# Reading a nanobody interface on a nucleotidyl transferase domain protein

The starting design is a 121-residue nanobody (VHH) modelled against a polymerase nucleotidyl transferase domain-containing protein from Enterobacteriaceae. Every structure and binding effect here is a computer prediction, with nothing measured.

Target: MMNLSVITEAVCDIILEHCLYGVRVYLFGSALKSIDEANDIDILIVGYVPDVILLRMKINKLQLILPIHLMIISDMEELELDFIENVGGRLLSF

Starting nanobody: QVQLQESGGGLVQAGGSLRLSCAASGTIYSIGIAGWYRQAPGKEREFVAAITRGGDTNYADSVKGRFTISRDNAKNTVYLQMNSLKPEDTAVYYCAVLDLDYLTGYDKHYWGQGTQVTVSS

Numbering runs sequentially along each chain, with no antibody scheme. The nanobody's CDR3 lies along the target's M71–I73 strand: L98 and L100 touch M71, Y106 rests against V52 and I72–S74, and D107 pairs with the I72 backbone while forming a salt bridge to target R56. Binder H109 reaches the helix carrying E77, E80 and L81.

In CDR1, I33 sits among the target's F28, M71, F83 and V87. CDR2 runs past target F28–S30 and H69, while framework residues Y37 and F47 meet target N86. Each round mutates the running best and is compared with it.

## Round 1: A50->I

First comes A50->I in CDR2, and predicted binding holds about level. Alanine only grazes target V87, whereas isoleucine reaches F83, N86 and V87. Meanwhile binder Y106 loses touch with target S74. The extra packing brings no clear gain, so the starting design stays.

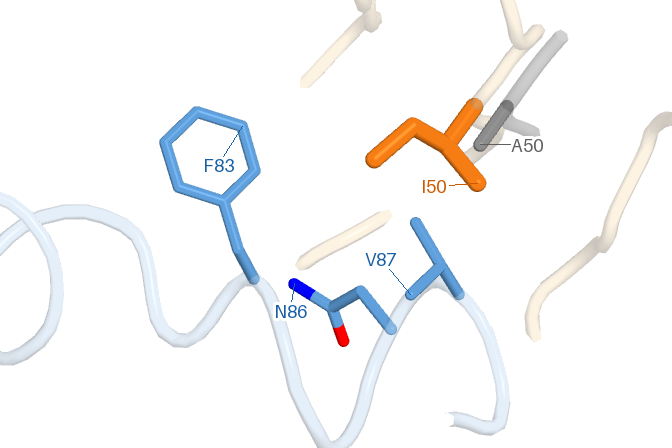
A50->I beside target F83, N86 and V87, with the old side chain gray, the new one orange and target residues blue. Here and below, any dashes link polar atoms that lie close in one sampled model; the description keeps to bonds found in a majority of the models.

## Round 2: Y106->M

The calculations indicate that Y106->M in CDR3 is roughly neutral toward complex formation. Methionine gives up tyrosine's hydrogen bond to the target's V49 backbone and its contact with V52, but keeps I72–S74 and adds Y48. Elsewhere, binder N58 and W111 gain contacts and Y37 loses its bond to target N86. A large, greasy side chain seems an adequate substitute, though it is not kept.

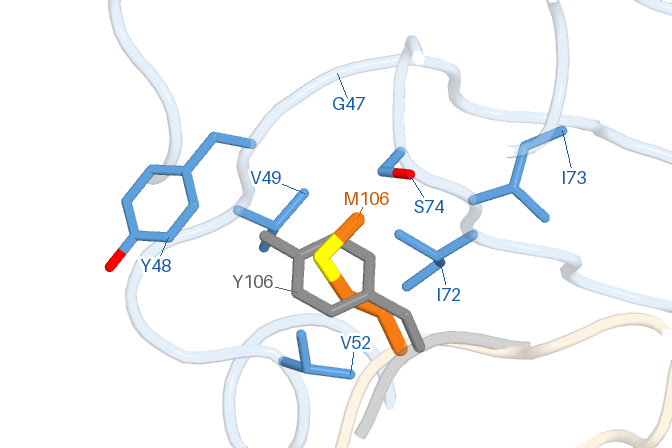
Y106->M with target G47–V49, V52 and I72–S74.

## Round 3: Y106->R

Per the model, Y106->R probably impairs recognition of the target, and it is dropped. No reliable bound arrangement emerges, so there are no new contacts to read. Tyrosine lies against target V52, I72 and I73, and a charged group is plausibly costly to bury on that nonpolar surface.

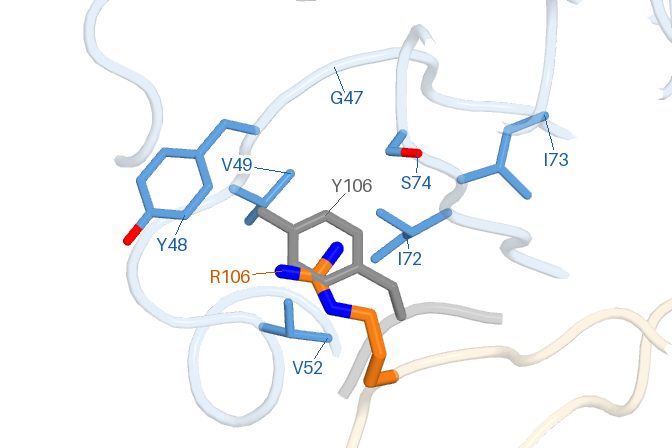
Y106->R with target G47–V49, V52 and I72–S74.

## Round 4: Y106->N

With Y106->N, predicted binding worsens sharply. The model again cannot place the nanobody with confidence. Asparagine can form hydrogen bonds, but it is probably too short and polar to cover the target's valine and isoleucines as tyrosine or methionine does. Tyrosine stays.

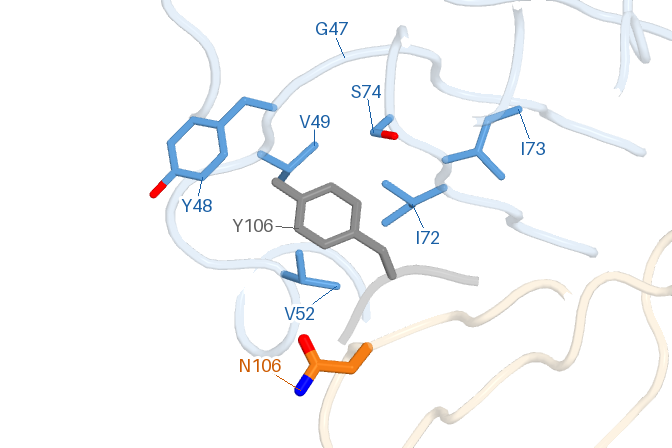
Y106->N with target G47–V49, V52 and I72–S74.

## Round 5: D107->A

In the calculations, D107->A in CDR3 makes little difference to complex formation. Alanine loses the salt bridge to target R56 and the side-chain hydrogen bond to the I72 backbone. It retains the main-chain pairing with I72 and touches M71, while binder W111 picks up target L81. The salt bridge therefore looks dispensable here, but the running best is unchanged.

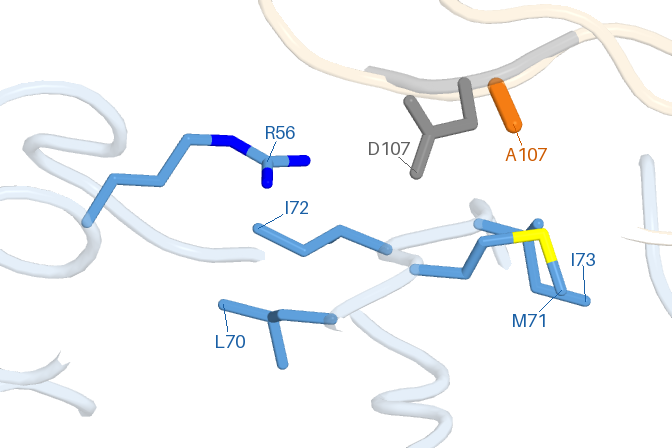
D107->A with target R56 and L70–I73.

## Round 6: I33->N

According to the model, I33->N in CDR1 probably enhances recognition, and it becomes the running best. Asparagine still touches target F28, M71 and F83 but lets go of V87, which hardly explains a gain.

The neighbors may matter more. Binder D56 moves away from the target's like-charged D40 and D42, trading a hydrogen bond to the S30 backbone for a salt bridge with K33. Binder L98 also reaches target L81, and D107 reaches M71. My inference is that the whole face seats a little differently.

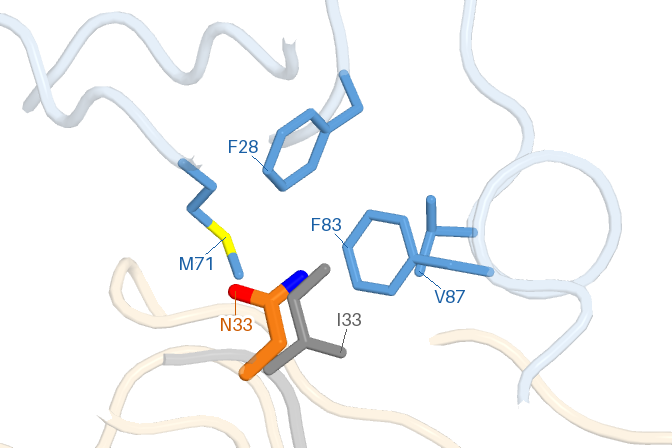
I33->N among target F28, M71, F83 and V87.

## Round 7: R53->Q

Next is R53->Q in CDR2, and predicted binding stays about the same. Glutamine leans on target H69 just as arginine does, so the positive charge seems unnecessary. Binder D56 swaps target K33 for the S30 backbone and nears D42 again, which cautions against crediting that salt bridge alone for round 6. The mutation is not kept.

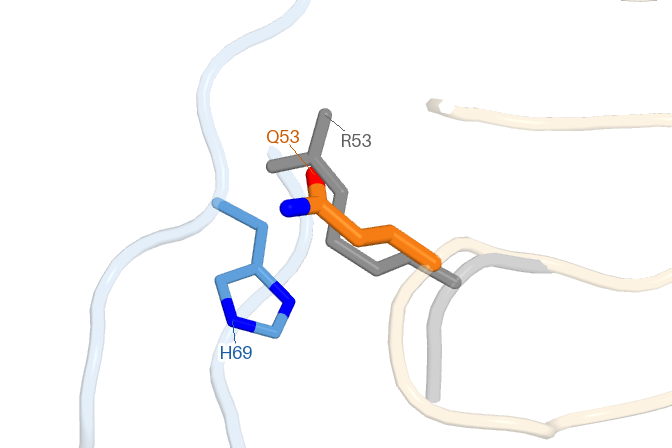
R53->Q beside target H69.

## Round 8: A50->I

The calculations indicate that A50->I, now in a binder carrying N33, favors complex formation. It is carried forward. Where alanine merely brushes target V87, isoleucine fits against both F83 and V87, although binder N33 loses target M71 and Y37 loses a bond to the L81 backbone.

The same mutation was neutral in round 1. Perhaps I33 already covered this hydrophobic patch, and its replacement leaves V87 available to position 50.

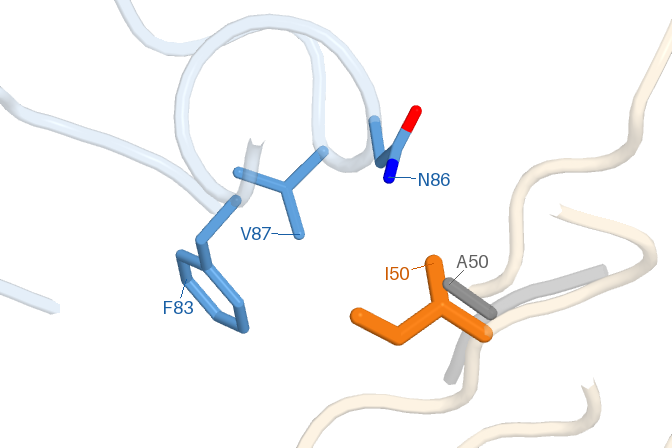
A50->I with target F83, N86 and V87.

## Round 9: L100->R

Per the model, L100->R in CDR3 probably leaves recognition intact. In the running best, leucine makes only glancing contact with target R56. Arginine lies against that residue but brings two positive charges together, so packing and repulsion may cancel. Leucine stays.

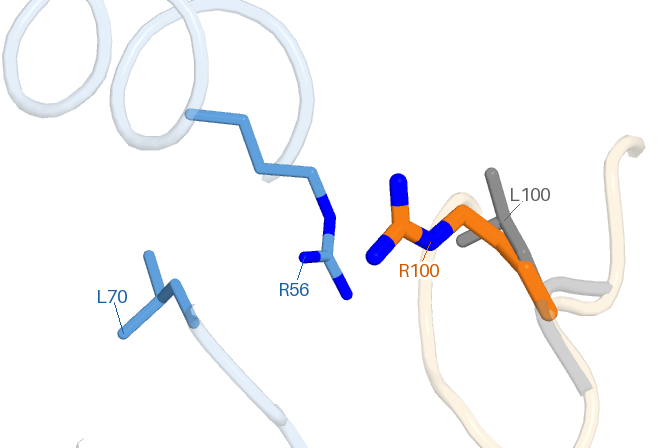
L100->R with target R56 and L70.

## Round 10: D56->S

For D56->S in CDR2, predicted binding falls steeply, and the mutation is discarded. Aspartate sits against target G29 and forms a salt bridge with K33, whereas the serine variant has no dependable docked structure. Serine is shorter and uncharged, so the carboxylate probably helps hold this edge of the interface.

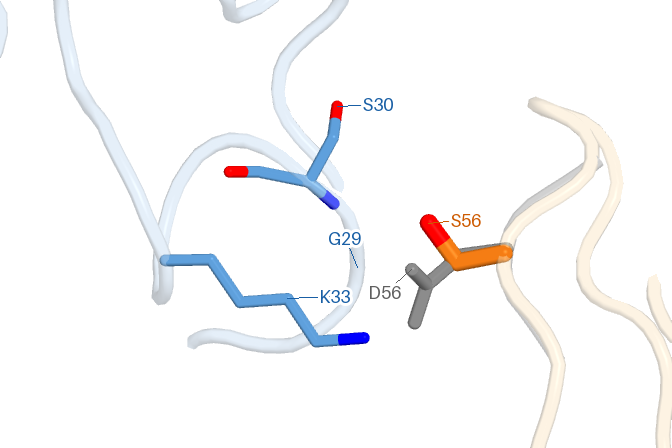
D56->S laid onto the earlier design's pose, with target G29, S30 and K33.

## Round 11: L100->F

The calculations find L100->F about neutral toward complex formation. The ring rests on target R56, which leucine scarcely reaches, and binder N33 regains target M71. Aromatic rings often pair well with arginine, but nothing here earns the mutation a place. With leucine, arginine and phenylalanine all comparable, position 100 looks peripheral.

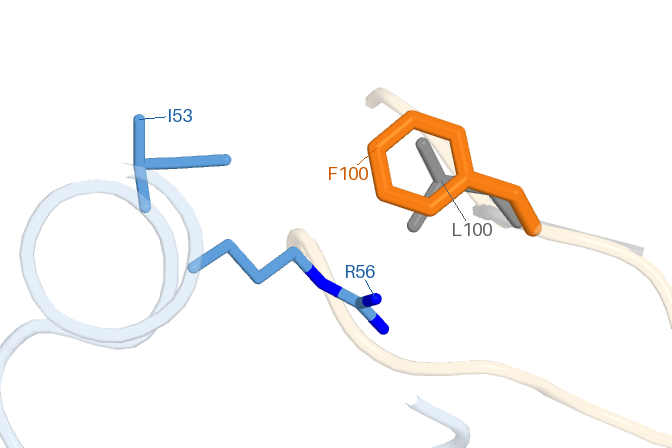
L100->F with target I53 and R56.

## Round 12: D56->K

The model suggests that D56->K severely impairs recognition, so aspartate stays. No trustworthy complex is predicted. Lysine would remove the salt bridge and put a positive charge near target K33. Since neutral serine also fares badly, losing the carboxylate may be explanation enough.

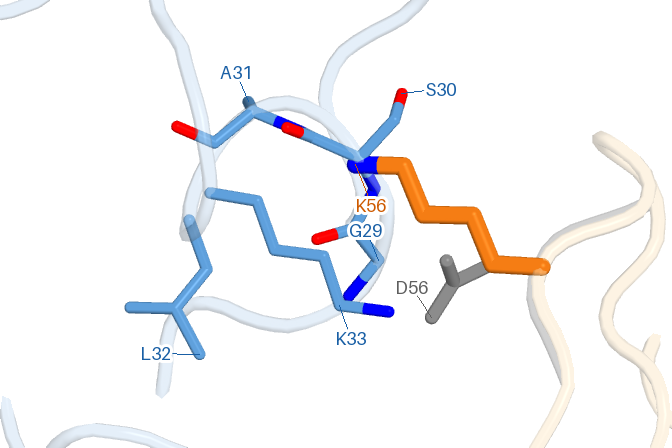
D56->K laid onto the earlier design's pose, with target G29–K33.

## Round 13: H109->A

With H109->A in CDR3, predicted binding improves, giving a new running best. Histidine's side-chain hydrogen bonds to target E77 and E80 disappear, while the main-chain bond to E77 and the contact with L81 remain. Binder W111 now lies against target E80, and Y37 bonds to the L81 backbone.

Exposed hydrogen bonds compete with water and can be worth little. Removing the ring plausibly lets the framework settle against this helix.

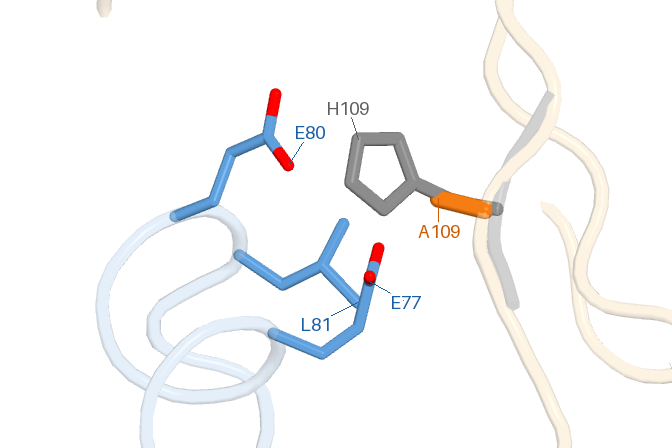
H109->A with target E77, E80 and L81.

## Round 14: D56->S/Y106->R

The calculations indicate that D56->S/Y106->R strongly disfavors complex formation, and neither mutation is kept. In the running best, binder D56 bonds to the target's S30 backbone, and Y106 covers V52, I72 and I73. The double mutant cannot be positioned reliably. Each mutation was unfavorable alone on an earlier design, so both may contribute.

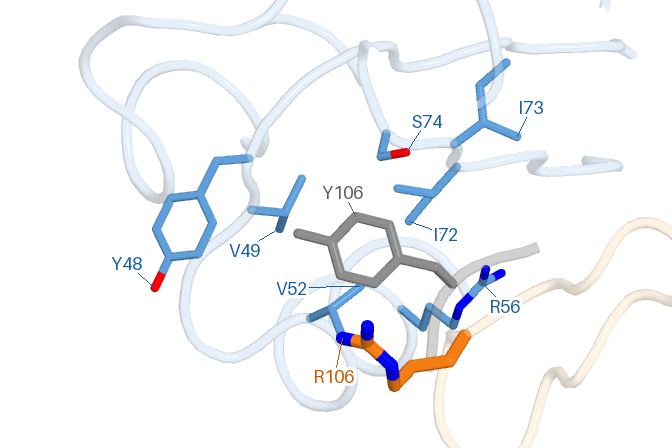
Y106->R laid onto the earlier design's pose, with target Y48, V49, V52, R56 and I72–S74.

## Round 15: Y106->R

Per the model, Y106->R alone probably impairs recognition of the target by a wide margin, and tyrosine stays. This time there are contacts to inspect. Arginine hydrogen-bonds to the backbone of target G47 and I73 and still touches V52, but loses the V49 bond and the packing on I72 and I73. New polar bonds apparently cannot replace that hydrophobic coverage.

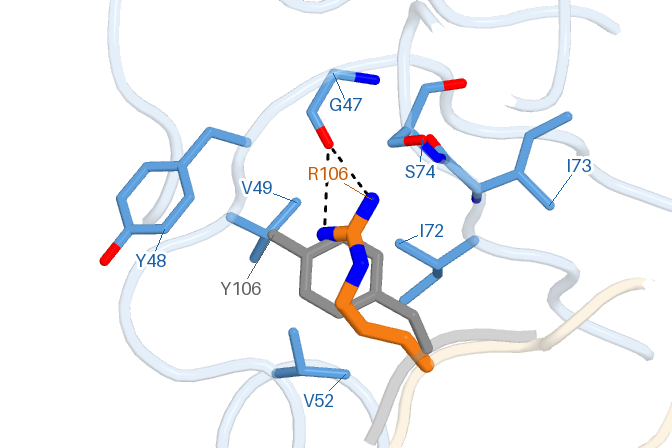
Y106->R with target G47–V49, V52 and I72–S74.

## Round 16: G105->S/D107->T

For the CDR3 pair G105->S/D107->T, predicted binding worsens greatly, and the pair is dropped. The nanobody shifts on the target, and neither new residue holds a stable contact. Gone are G105's main-chain bond to target R56, D107's links to R56, M71 and I72, and W111's hold on E80.

Glycine may permit a backbone shape that serine resists, or branched threonine may crowd the strand. This round cannot separate the two.

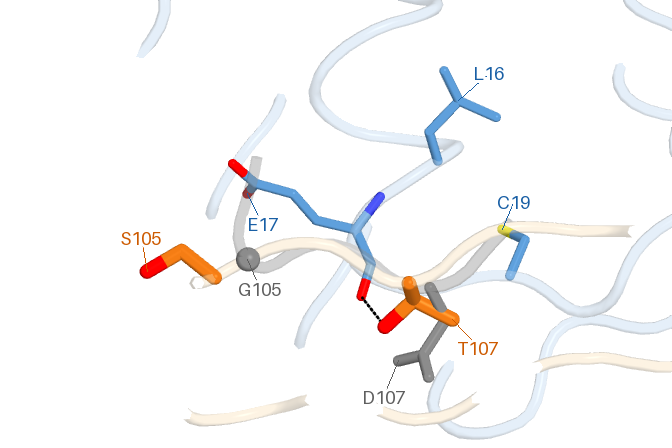
G105->S/D107->T with the old binder laid onto the new pose, showing target L16, E17 and C19.

## Round 17: D107->E

In the calculations, D107->E disfavors complex formation and is not kept. Glutamate preserves the charge, the M71 contact and the main-chain pairing with target I72, yet loses the R56 salt bridge and the side-chain bond to I72. Binder Y106 adds contacts with target G47 and S74, while N33 loses F28.

Alanine gave up the same bonds harmlessly, though in an earlier design. The trouble may therefore be fitting a longer charged side chain that finds no partner.

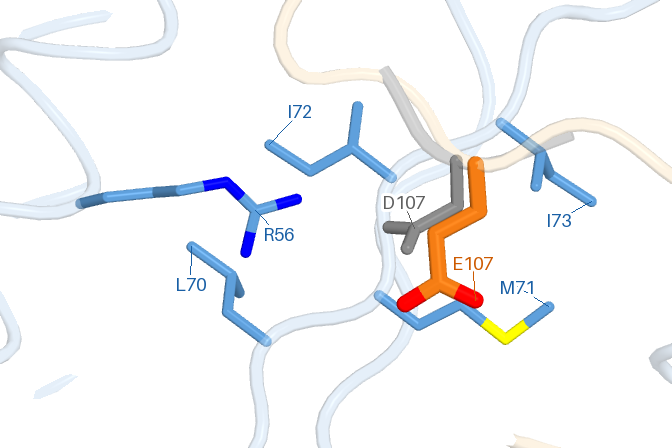
D107->E with target R56 and L70–I73.

## Round 18: G35->P/L98->I

According to the model, G35->P/L98->I probably enhances recognition, and both mutations enter the running best. Position 35 in CDR1 has no lasting target contact before or after. In CDR3, I98 touches the same target M71, L81 and F83 as leucine, and binder W111 loses a hydrogen bond to E80.

The contacts do not explain the gain. Proline could stiffen the backbone or isoleucine could fit more snugly, but neither is tested alone.

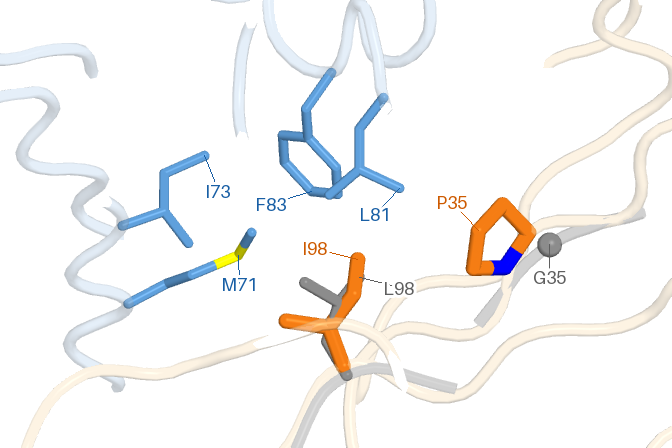
G35->P/L98->I with target M71, I73, L81 and F83.

## Round 19: N33->E/Y106->F

With N33->E/Y106->F, predicted binding worsens, so the running best stands. E33 keeps target F28 and F83 but brings a negative charge near D42. F106 touches target Y48, V49, V52 and I72, losing I73 and, without a hydroxyl, the bond to the V49 backbone. Methionine managed without that bond, which makes repulsion a reasonable suspect, but neither mutation is isolated.

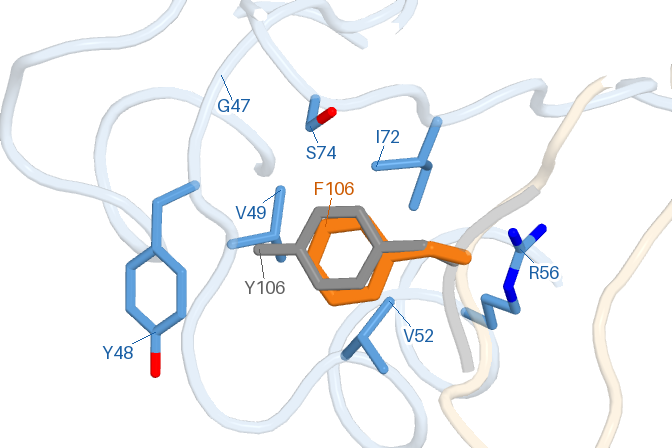
Y106->F with target G47–V49, V52, R56, I72 and S74.

## What this target wants from a binder

The best design is the one from round 18, carrying I33->N/G35->P/A50->I/L98->I/H109->A. Its predicted binding is far better than the start's, and its interface is modelled with confidence.

Final nanobody: QVQLQESGGGLVQAGGSLRLSCAASGTIYSIGNAPWYRQAPGKEREFVAIITRGGDTNYADSVKGRFTISRDNAKNTVYLQMNSLKPEDTAVYYCAVIDLDYLTGYDKAYWGQGTQVTVSS

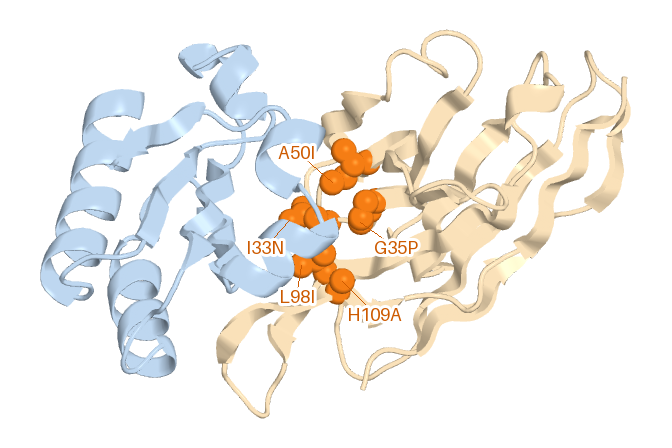
The final complex, with the target pale blue, the binder pale orange and side chains that differ from the start as orange spheres.

The predictions favor hydrophobic coverage of two target surfaces. The patch around V52, I72 and I73 takes a large, mostly nonpolar side chain at binder position 106, either tyrosine or methionine. The patch formed by M71, L81, F83 and V87 suits isoleucines at binder 50 and 98. The gain at 50 appears only with N33 present, and I98 is tested only together with P35.

Around those patches, the models favor aspartate at binder 56, facing target G29–K33, and a CDR3 backbone that bonds to target R56, I72 and E77. That points to keeping G105, with aspartate or alanine at 107. Alanine is preferred to histidine at 109, where the neighboring framework meets target E80 and L81. Binder positions 53 and 100 tolerate the substitutions tried.

The predictions argue against arginine or asparagine at binder 106, serine or lysine at 56, and glutamate at 107. The pairs G105->S/D107->T and N33->E/Y106->F are also best avoided, though the responsible mutation in each remains uncertain.